Editing an antibody Fv against probable steroid-binding protein 3

The target is probable steroid-binding protein 3 from flowering plants (Mesangiospermae), possibly a single domain of it: MEFTAEQLSQYNGTDESKPIYVAIKGRVFDVTTGKSFYGSGGDYSMFAGKDASRALGKMSKNEEDVSPSLEGLTEKEINTLNDWETKFEAKYPVVGRVVS

The starting Fv is: VH: EVQLQESGPSLVKPSQTLSLTCSVTGDFEDIDDLSWIRKFPGNKLEYMGYIDMFPYKDYHPSLKSRISITRDTSKNQHYLQLSSVTTEDTATYYCANHENAYWGEGTLVTVSA VL: DIVLTQSPATLSVTPGDSVSLSCRASQSVSYYLHWYQQKSHESPRLLIKYANTLHSGIPSRFSGSGSGTDFTLSINSVETEDFGMYFCQQNFKEPFTFGGGTKLEIK

The predicted pose of the binder on its target:
Amino acid sequence: MEFTAEQLSQYNGTDESKPIYVAIKGRVFDVTTGKSFYGSGGDYSMFAGKDASRALGKMSKNEEDVSPSLEGLTEKEINTLNDWETKFEAKYPVVGRVVS
Amino acid sequence: EVQLQESGPSLVKPSQTLSLTCSVTGDFEDIDDLSWIRKFPGNKLEYMGYIDMFPYKDYHPSLKSRISITRDTSKNQHYLQLSSVTTEDTATYYCANHENAYWGEGTLVTVSA
Amino acid sequence: DIVLTQSPATLSVTPGDSVSLSCRASQSVSYYLHWYQQKSHESPRLLIKYANTLHSGIPSRFSGSGSGTDFTLSINSVETEDFGMYFCQQNFKEPFTFGGGTKLEIK
């Protein structure tokens, strides 16, 4: 399925009737089984309904880093992002992609 | 589910360093996000600090000069070190996961000469 | 540090009674207040998160209410398995802190 950033934002854990999604490198993961982390009040709730690629590469919880942009990331930060993507892929189903 | 188990010595002498290990099983977020809490005689609980998966760390200010929380992600183990212990550090030590929903069994550490 | 004051320190009841345990914060913690039970020789167990949300697997006779500085844990019709220590904890502002506890004991 394809999601715009605006559509993705509707899956941010604030509506309990909807799943929770996090996008990584344009791939949309269903993280609903991890709602204790990504749902309202969770330690990583800032990522819910958003592309977390930059934040995961930088290992940052700052809101300005919650974005799809990989511009300026070092090789180490890109490797870190790829390691996160592998972990999510092992645990959570991919349900689509982000499109512009 | 998350499973946690503390291990380490039950008796430590004053001025020594208390070192504890917490072994964790679970998914990656559950393994990497951990808190240390201790319970003093008299049923007083103290939140000592935490580490998250990035890792951000926070320590109780009263312990900041003596405490270290670390982990080894290849072993799924977390470590608590508390230096320069006194009898006031006698407590049952727990590790607990995210939201403190799952706790280890706890290990009693007595600081005595 | 945010101080959490629990009252009463000890509450003696007969099974079947309904009880309320108080937790008062020295400054607002919004709804970032959580309740734990600890029975003798056991580890603490999460009961209520975020003031009023029952944790999975906890019996519905437990409930939480309040916000800001004043919070209550209620147990409707206490059962024999409910006797033990009850603690509140805040994670609104570091350092995170616990209340001094309320002992619920059989009368």

Numbering is sequential along each chain. Antibody residues are labelled VH or VL, and all others belong to the target. Structures and binding effects are computed estimates that await experimental testing.

The site combines helical residues (S36, F37, Y38, F47, L56, W84, K87, F88, K91) with loop residues (S40, G41, D43, Y44, M59, S60, K61, Y92). Each step edits the incumbent, the best design so far.

Step 1. VH H98→S with VL Y50→N is predicted to be severely damaging. In the incumbent, VH H98 in CDR-H3 lies against S36, F37 and D43, hydrogen-bonding to D43 and the S36 backbone, while VL Y50 bonds to the G41 backbone. The smaller replacements may fall short of these partners, but the variant has no reliable pose to inspect.

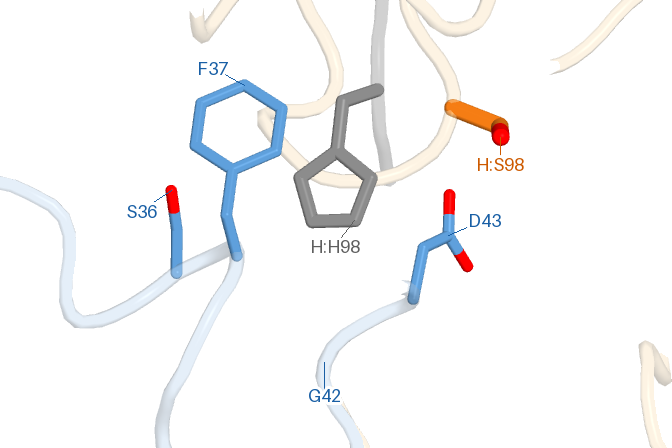
VH H98→S overlaid on the earlier pose near S36, F37 and D43, with the old side chain gray, the new one orange and target residues blue. The close-ups each come from a single predicted structure, whose polar contacts are dashed; only those that persist from model to model count as bonds in the text.

Step 2. VH M53→P with VH H98→L comes out far behind in the prediction. VH M53 in CDR-H2 rests on Y44 and W84 and makes a backbone hydrogen bond to Y44. Proline restricts the backbone and lacks an amide hydrogen, and leucine cannot reproduce histidine's polar bonds. Either could explain why no dependable pose emerges.

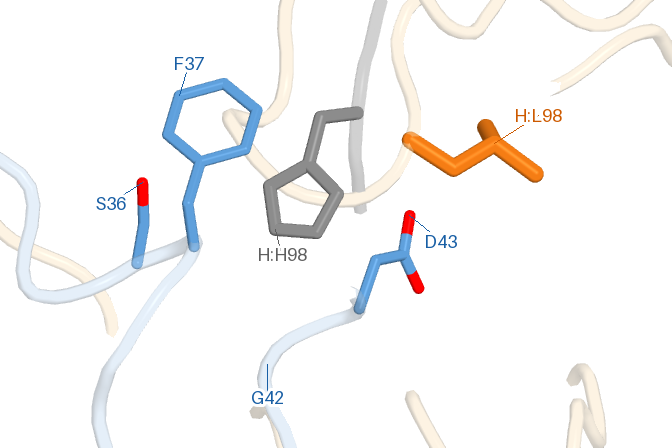
VH H98→L overlaid on the earlier pose near S36, F37 and D43.

Step 3. VH I31→L, VH D58→R and VL F92→Y are together predicted to be advantageous. These positions, in CDR-H1, H2 and L3, make no steady target contact before or after, so contacts do not explain the gain. The variant becomes the incumbent.

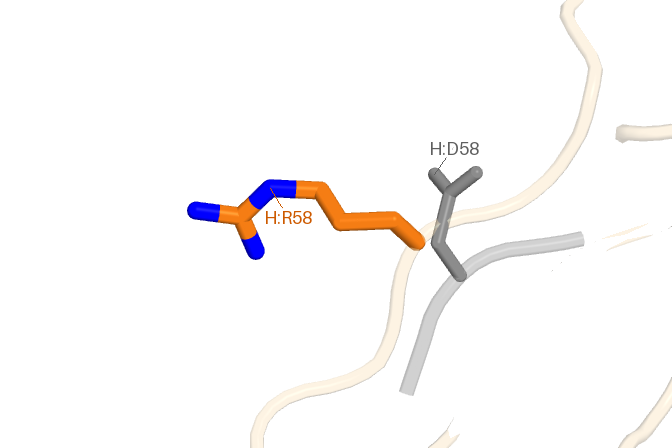
VH D58→R, with no target residue near enough to be drawn.

Step 4. With VH D32→S, VH D33→W and VL Y50→R, the Fv is predicted to bind more tightly. VH D33 in CDR-H1 hydrogen-bonded to Y44 but sat near the like-charged D43. Tryptophan bonds to D43 instead and still touches F37, plausibly replacing repulsion with attraction. VH S32 gives up a faint contact with K87, VL R50 loses the G41 bond, and VH F54 leaves W84. No edit can be credited alone, and all three carry forward.

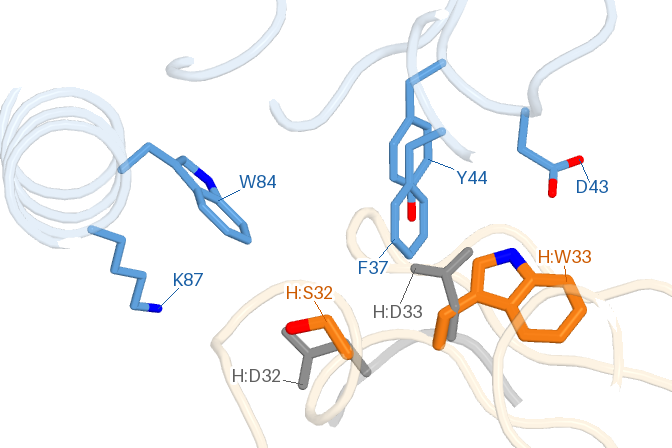
VH D33→W and VH D32→S beside F37, D43, Y44, W84 and K87.

Step 5. The combination VH D27→Q, VH E29→K and VH Y56→F is markedly inferior by the score. Both CDR-H1 acids formed salt bridges with K91, and VH E29 also hydrogen-bonded to Y38 and Y92. Removing them and placing a positive charge near K91 is the likely problem, since VH F56 retains the ring that lay against K61. The pose is uncertain.

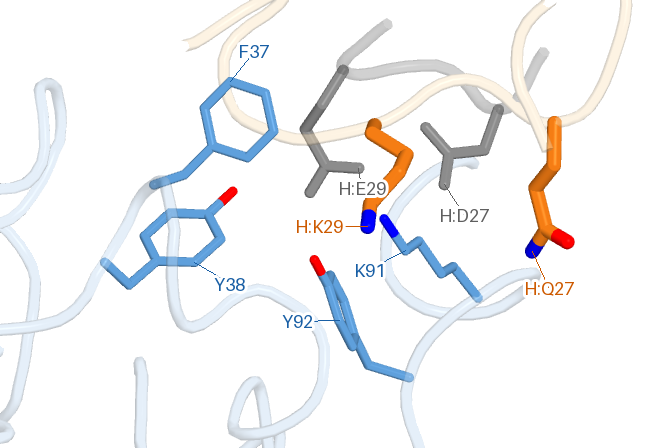
VH E29→K and VH D27→Q overlaid on the earlier pose near Y38, K91 and Y92.

Step 6. VH F28→T, VH H98→Y and VL Y32→R are predicted to weaken binding greatly. VH F28 nestled among W84, K87, F88, K91 and Y92, whereas threonine holds none of them. VH D27 also loses K91, and VH E29 its bond to Y38. Elsewhere, VH Y98 hydrogen-bonds to S36 and D43, VL R32 gains a G41 backbone bond and a D43 salt bridge, and VL R50 reaches the S36 and S40 backbones. These polar gains apparently cannot repay the losses around the aromatic cluster.

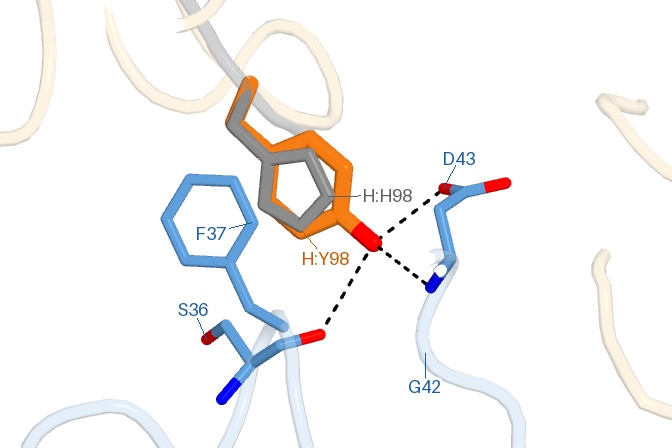
VH H98→Y beside S36, F37, G42 and D43.

Step 7. VH E29→S, VH W33→I and VH H98→L fall far behind in the prediction, leaving no trustworthy pose. Serine is probably too short to bridge Y38, Y92 and K91. Isoleucine cannot donate tryptophan's hydrogen bond to D43, and leucine removes the histidine ring from S36 and F37. Any of these may contribute.

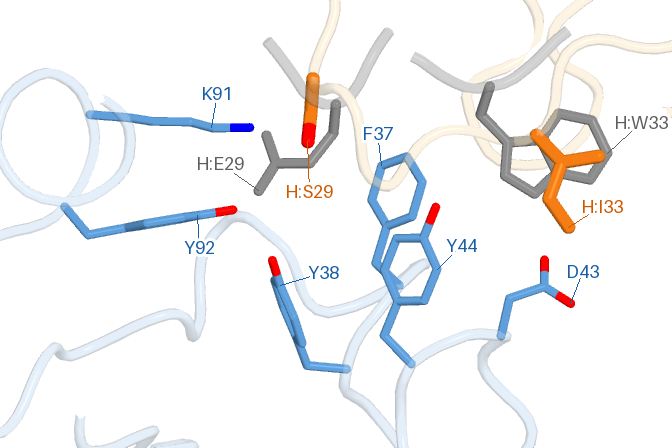
VH E29→S and VH W33→I overlaid on the earlier pose near F37, Y38, D43 and K91.

Step 8. The variant with VH E29→L, VH D30→N and VH F54→Y is predicted to bind much more weakly. Leucine lacks the carboxylate that engaged K91, Y38 and Y92. VH F54 in CDR-H2 occupied a largely nonpolar pocket of Y44, F47, L56, M59 and K61, where an added hydroxyl may fit poorly. VH D30 only grazed F37. Without a credible pose, these explanations remain tentative.

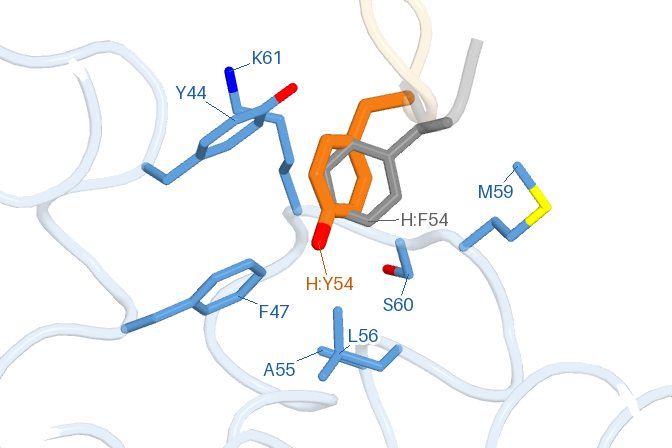
VH F54→Y among Y44, F47, L56, M59 and K61.

Step 9. VH D30→Y with VH E99→D comes out ahead in the prediction. The tyrosine lies against F37, and an aromatic ring plausibly suits that surface better than a carboxylate. The shorter VH D99 largely withdraws from S36. Meanwhile VH H98 gains a hydrogen bond to S36, VH E29 settles against Y38, and VH W33 leaves F37. The pair shares the credit and enters the incumbent.

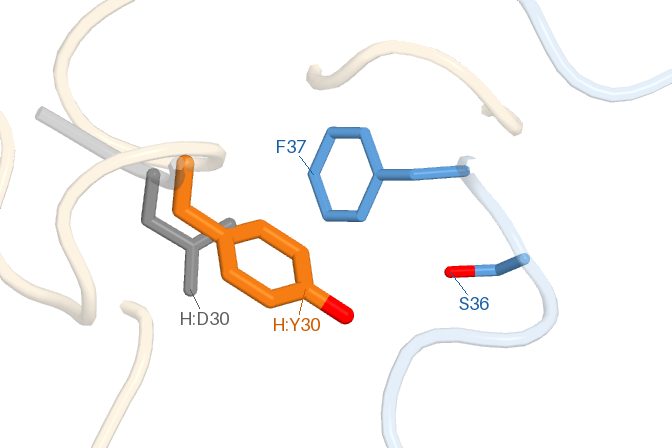
VH D30→Y beside S36 and F37.

Step 10. By the score, VH F28→W with VH E29→I is greatly inferior. Tryptophan remains aromatic but may be too bulky for the space among W84, F88 and Y92. Isoleucine forfeits the K91 salt bridge and the hydrogen bonds to both tyrosines. No convincing pose is found, and the acid's removal prevents a separate verdict on tryptophan.

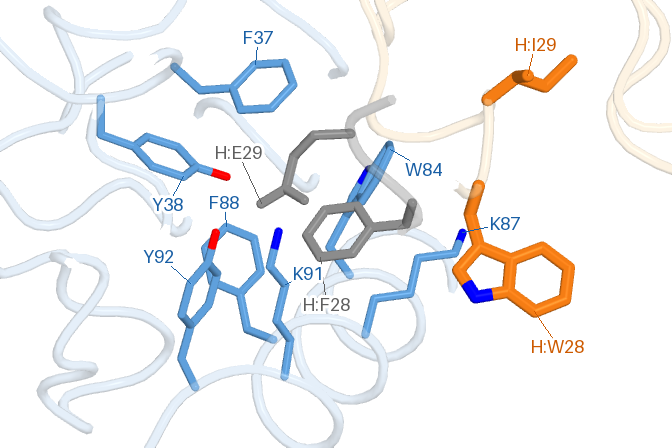
VH F28→W and VH E29→I overlaid on the earlier pose near Y38, W84, F88, K91 and Y92.

Step 11. VH Y56→H, VL V29→I and VL E94→H are predicted to be highly damaging. VH Y56 merely brushed K61, and neither VL residue held the target, yet the pose becomes unreliable. Direct contacts offer little explanation, though altered loop shape is possible.

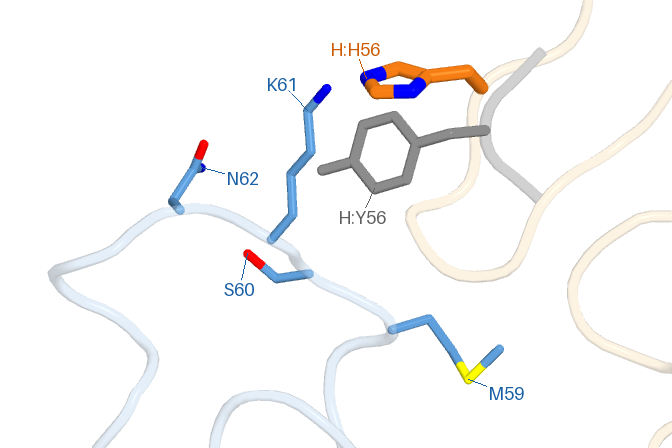
VH Y56→H near M59, S60, K61 and N62.

Step 12. For VH W33→I, VL R50→Y and VL F96→Y, the prediction is much weaker binding, with no well-defined pose. VH W33 both touched and hydrogen-bonded to D43, making its loss a reasonable suspect. VL R50 only skimmed S40 and VL F96 had no steady contact, although indirect effects cannot be excluded.

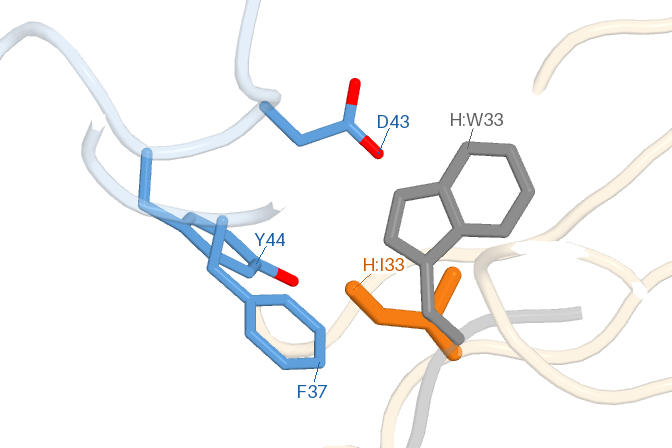
VH W33→I near F37, D43 and Y44.

Step 13. VH M53→P, VL R50→Y and VL K93→S finish far behind in the prediction. The Fv adopts a different pose, with VL Y50 against P93 and bonded to the K91 backbone, and VL S93 grazing K35. VH P53 keeps W84 but loses Y44, including the backbone bond. As in step 2, proline may be incompatible with that pairing.

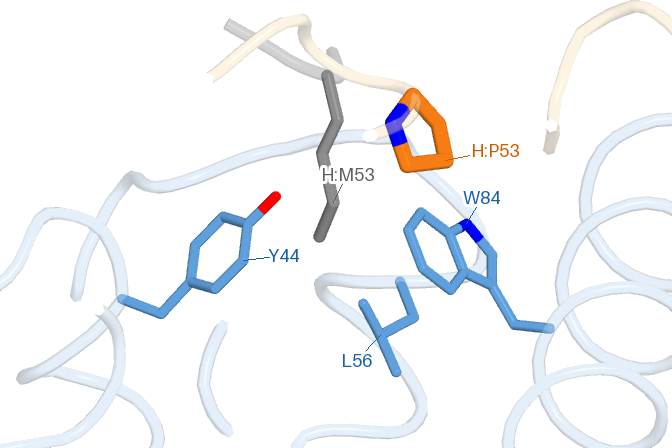
VH M53→P beside Y44, L56 and W84.

Step 14. VH W33→I with VL E94→H is far inferior by the score. VH I33 loses D43 and only brushes K61. The disruption extends into CDR-H2, where VH D52 loses Y44 and its K61 salt bridge, and VH M53 loses its backbone bond. Tryptophan may therefore help position this loop. However, VL E94→H, though out of contact, also appears in step 11 and may share the blame.

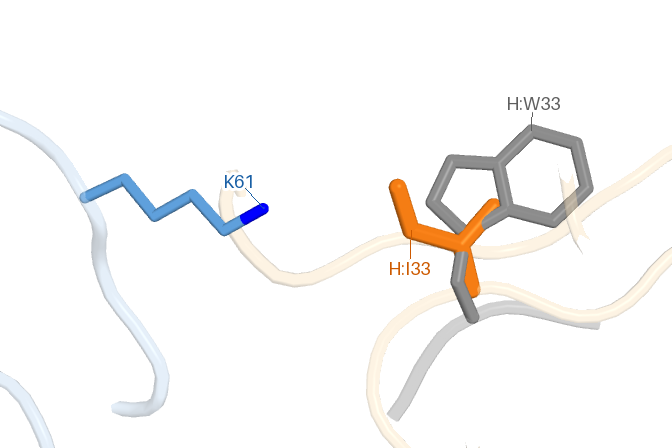
VH W33→I near K61, with the old binder overlaid on the new pose.

Step 15. VH Y30→R, VH F54→A and VH Y56→V are predicted to do severe damage. Alanine would leave the pocket around F47, L56 and M59 mostly empty. The other edits remove one aromatic ring from F37 and another from the vicinity of K61. Lost packing is a plausible cause, but the pose is too uncertain to confirm it.

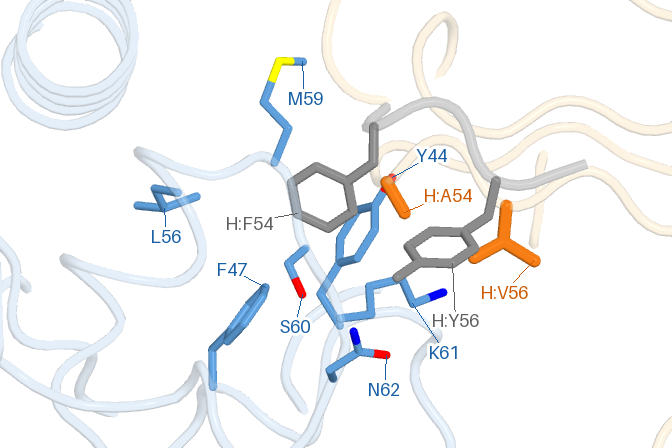
VH F54→A and VH Y56→V overlaid on the earlier pose near Y44, F47, L56, M59 and K61.

The best design is that of step 9, which is far superior to the start by the score and has a confidently predicted interface. It carries VH D30→Y, I31→L, D32→S, D33→W, D58→R and E99→D, plus VL Y50→R and F92→Y.

Its sequence is: VH: EVQLQESGPSLVKPSQTLSLTCSVTGDFEYLSWLSWIRKFPGNKLEYMGYIDMFPYKRYHPSLKSRISITRDTSKNQHYLQLSSVTTEDTATYYCANHDNAYWGEGTLVTVSA VL: DIVLTQSPATLSVTPGDSVSLSCRASQSVSYYLHWYQQKSHESPRLLIKRANTLHSGIPSRFSGSGSGTDFTLSINSVETEDFGMYFCQQNYKEPFTFGGGTKLEIK

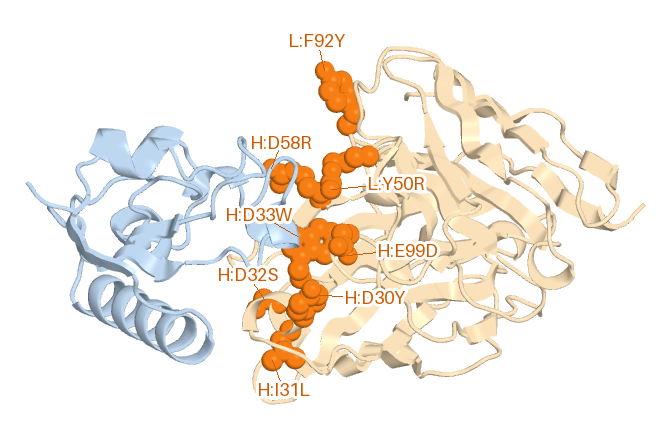
The final complex, with the target pale blue, the binder pale orange and side chains that differ from the start as orange spheres.

The predictions favor an interface carried mainly by VH, although no edit was tested alone. Two phenylalanines appear to anchor it: VH F28 against W84, F88 and Y92, and VH F54 among Y44, F47, L56 and M59. Acids suit the target's lysines, with VH D27 and VH E29 at K91 and VH D52 at K61. The glutamate also bonds to Y38 and Y92.

Between the anchors, the predictions favor an aromatic at VH 30 for F37, a large hydrogen-bond donor at VH 33 for D43, and histidine at VH 98 for S36 and F37. VH 53 appears to need a nonpolar side chain and a backbone free to bond with Y44. VL adds little beyond VL Y32 against G41.

They argue against resizing either anchor, removing the acid at VH 29, placing isoleucine at VH 33 or proline at VH 53, and trading aromatic packing for extra polar bonds.